# Antibody mutations against a Neisseriales DUF4325 domain-containing protein

Target, a DUF4325 domain-containing protein from Neisseriales: MVTISVASKVKEAYTYENGRTVFNAINNEFEKGNDVELSFDGFTVIPSSFANGCFVVLLEKYGFDRIKQNLKIIHSTKQINQMIKSRLEFENVRINQM

Starting antibody Fv: VH: EVQLVESGGGLVKPGGSLKLSCTASGFTFSSYNMSWVRQTPEKRLEWVAFISKDGSSTYYPDTVKGRFTISRDNAENTLYLQMSSLKSEDTAIYYCARVKRRRFDYWGLGTTLTVSS VL: DIQMTQSPSSLSASLGGRVTITCKASQDISYYVAWYQHKPGKGPRLLIHYAFLLQPGIPSRFSGSGSGRDYSFSISNLEPEDVATYYCLQTFEGYSFGAGTKLELK

Backbone model:
């Protein structure tokens, strides 16, 4: 279990690109076979653009079950947790739209 | 290792019918949506059919709707494509493809259908 | 229906070089593009999905980028095994392939 601080990777948790930076840090640990605790200490809100660049990309690479099992969010807020949950749940159910 | 093996291709006259098969191994077949994709003589790739993992939903492009039927037998790890009212423009290499989320992540080697007078 | 306009139709490049292939969608497809390599006598091989995510086992000299309607695929450090036809596929709504790009070595 490796702890990653969002604040250690980005100055702001706002843009899609900020999200991608954090995605890359998580992905590096997942490729090593490590579980990740992601700390939002220092942040109170994130927009959907950040969530898309980080968590939706993780969903597209690993799938929902893998995220649930191998990623934990710590030092977070209600808004951050709800943004992550809503973006992942919305995108997860779209996989069979034809 | 994931393997998809197509069979049943051949030469058919216009208006004819043919049924393709695809045998799957190396993965839990019933856990995956499946698709047929064809390559035309002009080297274009065209999606032709999709079936959900439990067989409850099927989808087709307008070019084949009403003429092609995709089906599966999960007990036999086999995917099917029943083709009828065949036209010369159906001449192609037909690939069985596994669907992961939205993408075709594994394909077979293909089986060739030729529709000619 | 979403159309994918792939360019160029063919290209020739030297060993060790770099090539770039583009696909333009008729509407925003939100990164839902995959890139395939196809060699005669074989099934297509998935290289990249979600515009930039490499499939397991695919070398990092393959890359993808883009957003909205405009997407690019690049091969660096070209090797003889890269001689193939390459296709983009939109997976946003239904499935539409680009027309393909035939890559040859000089």
């Amino acid at each position: 279990m490796v702890t990653i601080s969002v604040a250690s990777k980005v100055k702001e948790a706002y843009t899609y690109e900020n999200g991608r930076t954090v995605f890359n840090a998580i992905n590096n640990e997942f490729e090593k076979g490590n579980d990740v605790e992601l700390s939002f200490d220092g942040f109170t809100v994130i927009p959907s653009s950040f969530a898309n660049g980080c968590f939706v990309v993780l969903l597209e690479k690993y799938g929902f079950d893998r995220i649930k099992q191998n990623l934990k969010i710590i030092h977070s807020t209600k808004q951050i947790n709800q943004m992550i949950k809503s973006r992942l749940e919305f995108e997860n159910v779209r996989i069979n739209q034809m | 290792e994931v393997q998809l093996v197509e069979s049943g291709g051949g030469l058919v006259k216009p208006g004819g019918s043919l049924k393709l098969s695809c045998t799957a191994s190396g993965f839990t077949f019933s856990s995956y949506n499946m698709s047929w994709v064809r390559q035309t003589p002009e080297k274009r790739l065209e999606w032709v059919a999709f079936i959900s993992k439990d067989g409850s939903s099927t989808y087709y492009p307008d070019t084949v709707k009403g003429r092609f039927t995709i089906s599966r037998d999960n007990a036999e790890n086999t995917l099917y494509l029943q083709m009828s009212s065949l036209k010369s423009e159906d001449t192609a290499i037909y690939y069985c493809a596994r669907v992961k989320r939205r993408r075709f992540d594994y394909w077979g080697l293909g089986t060739t259908l030729t529709v000619s007078s | 229906d979403i159309q994918m306009t792939q360019s160029p139709s063919s290209l020739s490049a030297s060993l060790g070089g770099r090539v770039t292939i583009t696909c333009k969608a008729s509407q925003d497809i939100s990164y839902y593009v995959a890139w395939y390599q196809h060699k005669p006598g074989k099934g297509p091989r998935l290289l990249i999905h979600y515009a930039f995510l490499l499939q397991p086992g695919i070398p990092s000299r393959f890359s993808g980028s883009g957003s909205g309607r405009d997407y690019s695929f690049s091969i660096s450090n070209l090797e003889p095994e890269d001689v193939a036809t390459y296709y983009c596929l939109q997976t946003f709504e239904g499935y539409s392939f680009g027309a393909g790009t035939k890559l040859e070595l000089k």

All structures and binding effects described here are computed, and none has been measured.

## H:Asn33→His / L:Phe52→Tyr

This pair is computed to be strongly unfavorable, and the starting design remains the template. (H: and L: mark the heavy and light chains, each numbered sequentially; target residues have no prefix.) In the template, H:Asn33 in CDR-H1 grazes Asn96, while L:Phe52 in CDR-L2 rests on Arg20 and Val57. The mutant yields no reliable pose, so contacts cannot show which mutation is responsible.

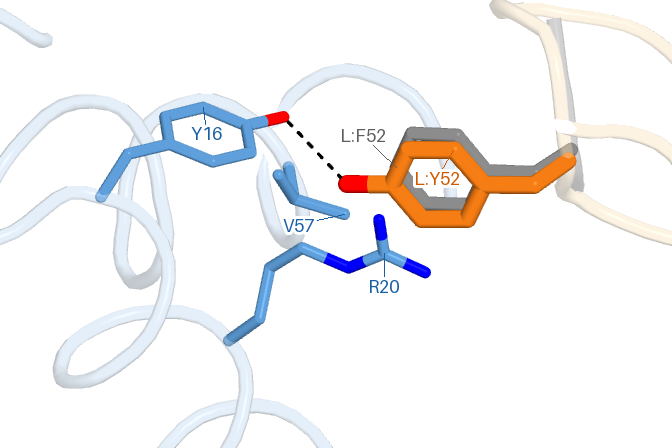
L:Phe52→Tyr near Tyr16, Arg20 and Val57, with the old side chain gray, the new one orange and target residues blue. The close-ups each come from a single predicted structure, whose polar contacts are dashed; some don't hold up in repeat predictions, and the text doesn't count them.

## H:Tyr59→Lys / L:Leu53→Asp

The modelled interface deteriorates sharply, leaving no trustworthy pose. H:Tyr59 in CDR-H2 had covered Met98, and L:Leu53 in CDR-L2 had leaned on Glu60 and Lys61. Both mutations put charge in place of a packing surface, and the aspartate may also be repelled by Glu60.

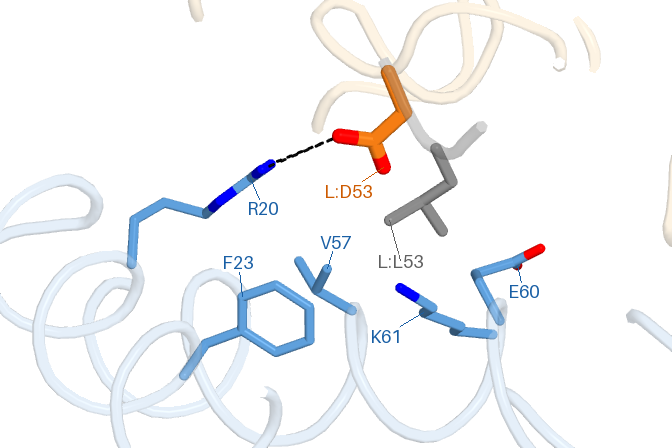
L:Leu53→Asp with Arg20, Phe23, Val57, Glu60 and Lys61.

## L:Tyr32→Arg / L:Val33→Leu

These CDR-L1 mutations are computed to be favorable, and the design becomes the template. L:Tyr32 hydrogen-bonded to Glu60 and Glu91; the arginine forms a salt bridge with Glu91, despite lying near the positive Arg94. Meanwhile, H:Arg101 in CDR-H3 trades its Glu60 salt bridge for a hydrogen bond to the Lys61 backbone and packing on Gly63.

A cation beside two glutamates is a plausible source of the gain. Neither side chain at L:33 holds a target contact, though the leucine could help indirectly.

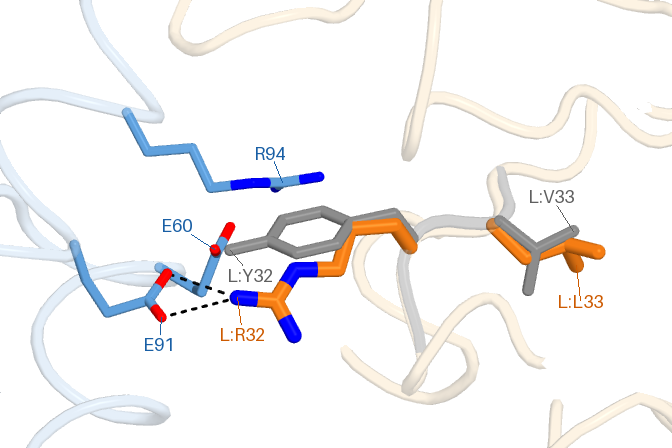
L:Tyr32→Arg / L:Val33→Leu with Glu60, Glu91 and Arg94.

## H:Phe50→Ile / L:Gly94→Leu

The modelled interface is about as good as before, and the template stays. Isoleucine at H:50 in CDR-H2 lies against Met98 as phenylalanine did, while L:94 in CDR-L3 only brushes it with either residue. H:Asn33 gains packing on Met98 as H:Trp47 loses it, and H:Arg101 lets go of Lys61 and Gly63. Contact with this methionine apparently does not require a ring at H:50.

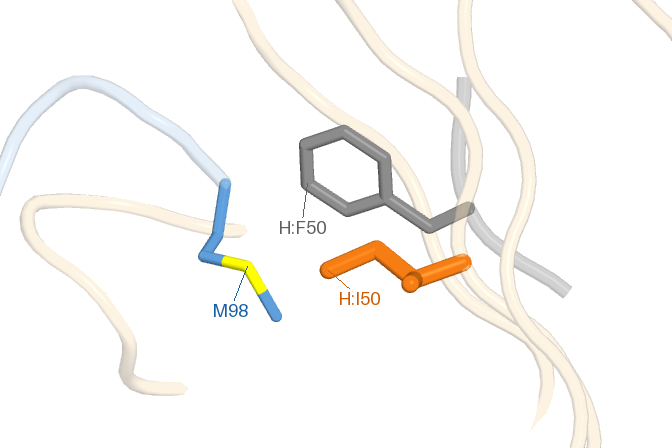
H:Phe50→Ile beside Met98.

## H:Ser57→Lys / L:Phe52→Tyr

With these mutations the modelled interface improves, and both are carried forward. L:Tyr52 keeps the packing on Arg20, gives up Val57 and adds a hydrogen bond to Tyr16, which phenylalanine has no hydroxyl to make. H:57 in CDR-H2 makes no lasting contact before or after.

The hydroxyl is the visible explanation, although the pairing prevents firm credit. The same tyrosine appeared in the first design, which now casts suspicion on H:His33, allowing for the different template.

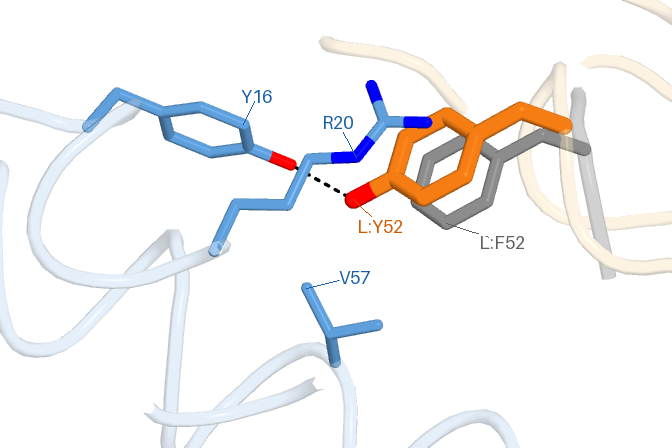
L:Phe52→Tyr with Tyr16, Arg20 and Val57.

## L:Arg32→Tyr / L:Tyr95→Lys

This combination is computed to be highly unfavorable. In the current template, L:Arg32 bridges to both Glu60 and Glu91, and tyrosine replaces those charge pairs with hydrogen bonds. H:Arg101 returns to its Glu60 salt bridge, abandoning the backbone of Glu60 and Lys61. In CDR-L3, L:Lys95 hydrogen-bonds to the Met98 backbone but loses the ring's packing. Either loss could matter.

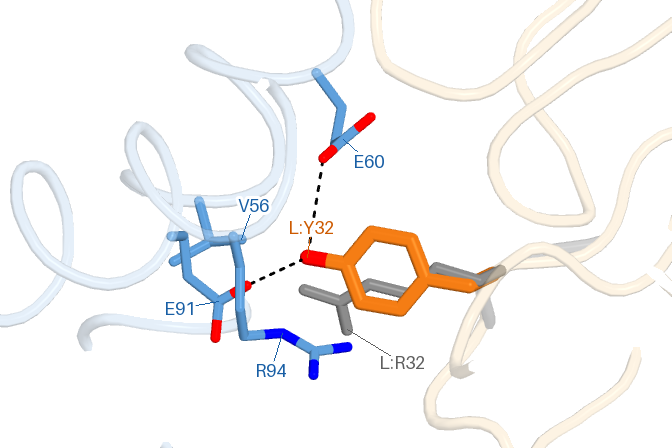
L:Arg32→Tyr with Val56, Glu60, Glu91 and Arg94.

## L:Tyr31→Val / L:Tyr95→Ser

Here the modelled interface deteriorates severely, and no dependable pose emerges. L:Tyr31 in CDR-L1 had rested on Tyr16, and L:Tyr95 on Met98. Valine and serine are much shorter, so the design probably loses support at two separate parts of the site.

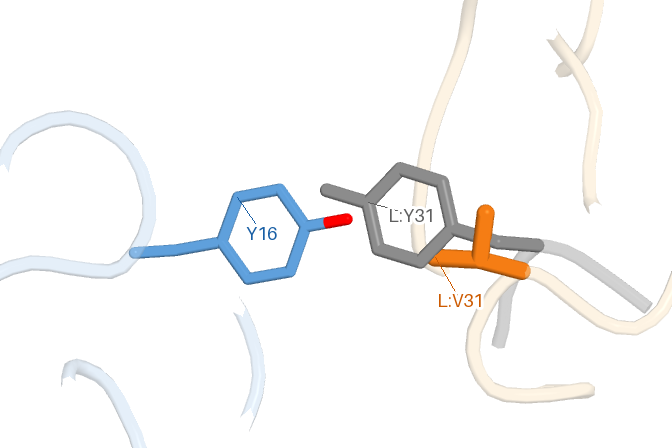
L:Tyr31→Val beside Tyr16.

## H:Phe50→Leu / H:Lys100→Leu

The two leucines are computed to be favorable and enter the template. H:Leu50 preserves the contact with Met98, while H:100 in CDR-H3 has no persistent target contact as lysine or leucine. The gains appear nearby: H:Tyr59 hydrogen-bonds to the Gln97 backbone, and H:Arg101 to the Leu59 backbone.

The leucines may let their neighbors settle more closely. Isoleucine at H:50, with a different partner mutation, brought no gain, so removing the ring is not a sufficient explanation.

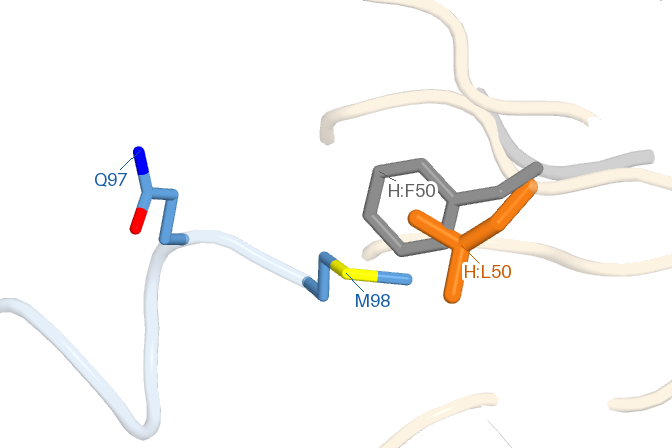
H:Phe50→Leu with Gln97 and Met98.

## L:Tyr52→Gly / L:Tyr95→Phe

A large deterioration of the modelled interface follows these mutations. Glycine at L:52 loses both the Tyr16 hydrogen bond and the packing on Arg20. L:Phe95 still touches Met98 but cannot make the hydrogen bond to its backbone that tyrosine makes in this template. H:Asn33 picks up such a bond, evidently without compensating. Deleting a whole side chain seems the greater loss, but the two are not tested separately.

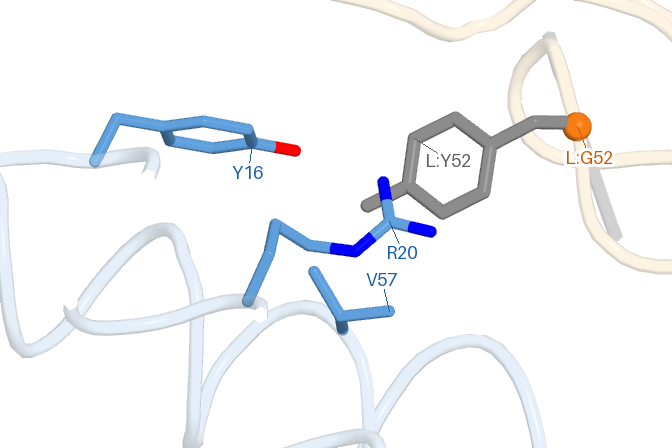
L:Tyr52→Gly with Tyr16, Arg20 and Val57.

## H:Leu50→Phe / H:Arg101→Thr

This design is computed to be unfavorable. H:Arg101 had hydrogen-bonded to the backbone of Leu59, Glu60 and Lys61 while lying against Tyr62, Gly63 and Ile95. Arginine suits such a helix end, where backbone carbonyls are free to accept its several donors. The short threonine reaches only Glu60, although H:Arg103 takes over a bond to Lys61.

H:Phe50 still meets Met98, but the bond from H:Tyr59 to Gln97 disappears, consistent with H:Leu50 having encouraged it.

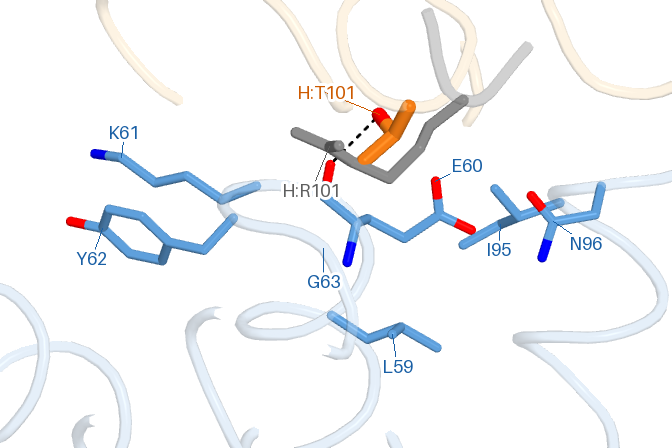
H:Arg101→Thr with Leu59, Glu60, Lys61, Tyr62, Gly63 and Ile95.

## L:Tyr52→Asn / L:Leu53→Tyr

After this double change in CDR-L2, the modelled interface deteriorates greatly. L:Asn52 loses the Tyr16 bond and hardly reaches Arg20. L:Leu53 had nestled against Phe23, Val57 and Lys61; tyrosine keeps the first two and hydrogen-bonds to Arg20. Moving the ring one position along apparently does not replace its role at L:52, though it may also fit poorly at L:53.

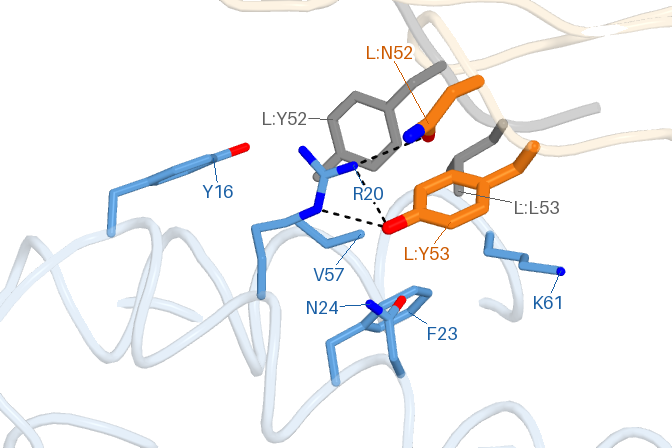
L:Tyr52→Asn / L:Leu53→Tyr with Tyr16, Arg20, Phe23, Val57 and Lys61.

## H:Arg103→Pro / L:Thr91→Asp

These mutations are computed to be very unfavorable, with no credible pose. H:Arg103 had hydrogen-bonded to the Glu60 backbone, and L:Thr91 in CDR-L3 had only grazed Arg94. Proline has no hydrogen-bond donor and may distort CDR-H3, while aspartate adds negative charge to a site that already holds two glutamates. Both explanations remain conjecture.

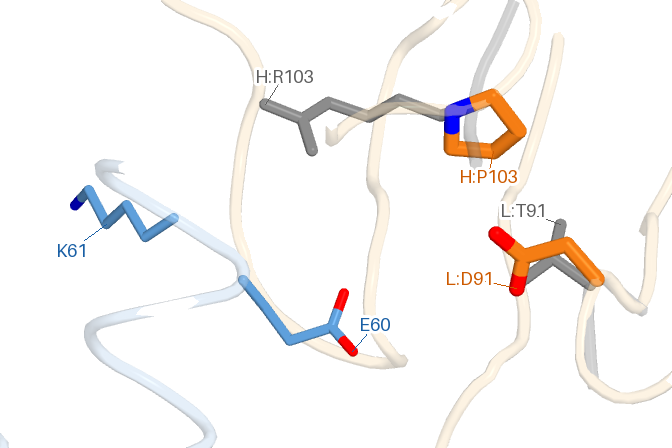
H:Arg103→Pro / L:Thr91→Asp, laid onto the template's pose, with Glu60 and Lys61.

## H:Arg101→Asn / H:Arg102→Leu

Replacing both CDR-H3 arginines makes the modelled interface deteriorate markedly. H:Asn101 retains only the Glu60 backbone bond and contact with Ile95. H:Leu102 packs against Ile95 and Met98 but loses the arginine's hydrogen bond to the Arg94 backbone. It also removes a positive charge near Arg94, yet any relief of repulsion seems outweighed by the lost bonds.

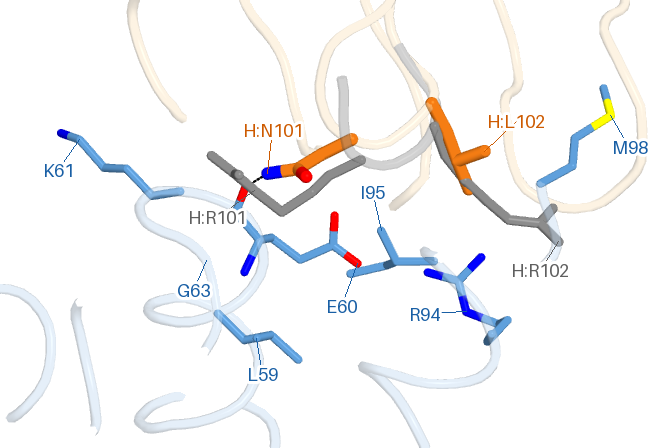
H:Arg101→Asn / H:Arg102→Leu with Leu59, Glu60, Lys61, Gly63, Arg94, Ile95 and Met98.

## H:Arg102→Tyr / L:Arg32→Lys

The computed effect is strongly unfavorable. H:Tyr102 leaves Arg94 and hydrogen-bonds to Glu60 instead. L:Lys32 keeps the Glu91 salt bridge but not the one to Glu60. As when L:32 was tyrosine, H:Arg101 pairs with Glu60 and surrenders backbone bonds. This suggests that the broad guanidinium of L:Arg32 serves both glutamates and frees H:Arg101 for the helix end, although H:Tyr102 may also drive the rearrangement.

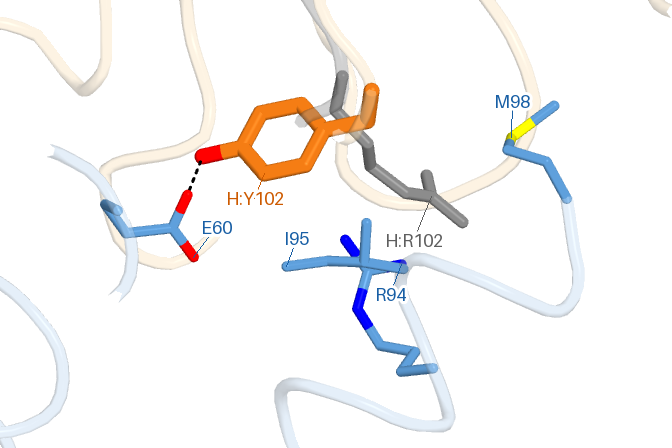
H:Arg102→Tyr with Glu60, Arg94, Ile95 and Met98.

## L:Leu53→Ile / L:Phe92→Tyr

This pair is computed to be roughly neutral and is not adopted. L:Ile53 touches Phe23, Val57 and Lys61 just as leucine does, so this largely nonpolar patch seems to accept either shape. In CDR-L3, L:Phe92 scarcely met Arg94, whereas the tyrosine packs against it and hydrogen-bonds to it through its own backbone. The contacts do not explain why this brings no gain.

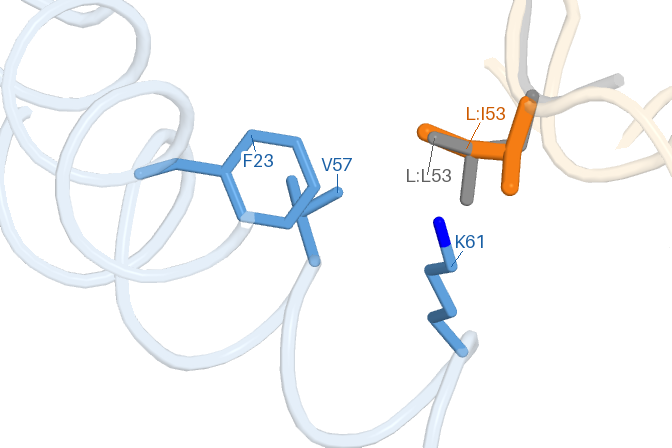
L:Leu53→Ile with Phe23, Val57 and Lys61.

## H:Tyr59→Thr / L:Tyr31→Ile

The modelled interface deteriorates substantially with these substitutions. H:Thr59 still touches Met98 but loses both the packing and the backbone bond at Gln97, and L:Ile31 only skims Tyr16. H:Trp47 also loses Met98, while H:Arg102 moves its backbone bond from Arg94 to Met98. Short, branched side chains probably lack the reach of the tyrosines.

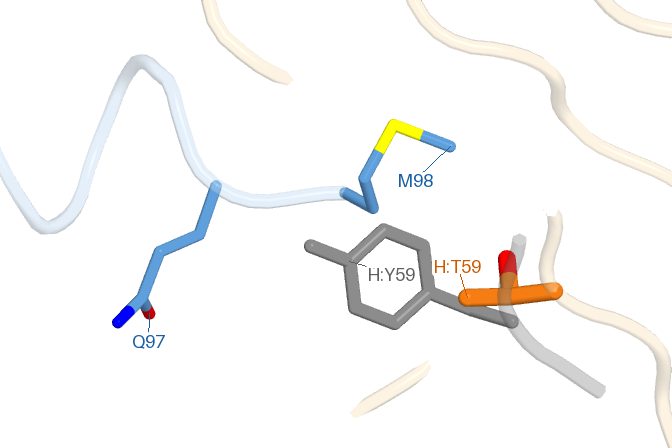
H:Tyr59→Thr with Gln97 and Met98.

## The final design and what the target wants

The best design is the template established by H:Phe50→Leu / H:Lys100→Leu, which also carries L:Tyr32→Arg / L:Val33→Leu and H:Ser57→Lys / L:Phe52→Tyr. It has a confident modelled pose and is predicted to be far better than the start.

Final sequence: VH: EVQLVESGGGLVKPGGSLKLSCTASGFTFSSYNMSWVRQTPEKRLEWVALISKDGSKTYYPDTVKGRFTISRDNAENTLYLQMSSLKSEDTAIYYCARVLRRRFDYWGLGTTLTVSS VL: DIQMTQSPSSLSASLGGRVTITCKASQDISYRLAWYQHKPGKGPRLLIHYAYLLQPGIPSRFSGSGSGRDYSFSISNLEPEDVATYYCLQTFEGYSFGAGTKLELK

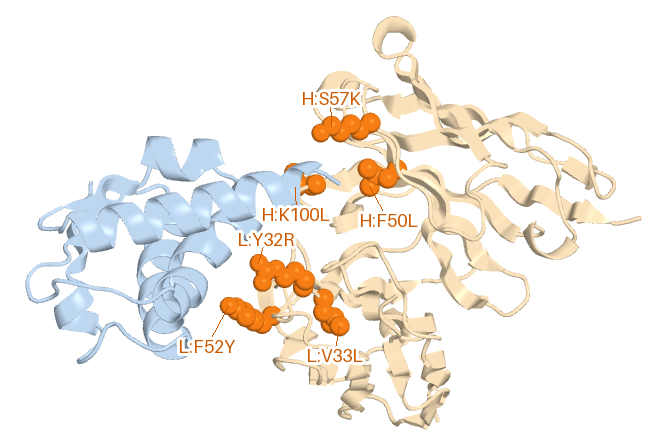
The final complex, with the target pale blue, the antibody pale orange and side chains that differ from the start as orange spheres.

The predictions favor arginines at the center of the site: L:Arg32 for Glu60 and Glu91, H:Arg101 and H:Arg103 for the backbone from Leu59 to Lys61, and H:Arg102 for the Arg94 backbone and Ile95. Nearby like charge from Arg94 appears tolerable.

Around Tyr16 and Arg20, they favor tyrosines at L:31 and L:52, alongside the unvaried L:Tyr50, with leucine or isoleucine at L:53 against Phe23 and Val57. At the target's C-terminus, they favor H:Trp47 and H:Leu50 on Met98, with H:Tyr59 and L:Tyr95 supplying both packing and backbone hydrogen bonds.

The predictions argue against shortening these tyrosines, replacing the central arginines (even with lysine at L:32), putting proline at H:103, or introducing aspartate at L:53 or L:91. Because every mutation was tested with a partner, each of these single-position preferences remains an inference.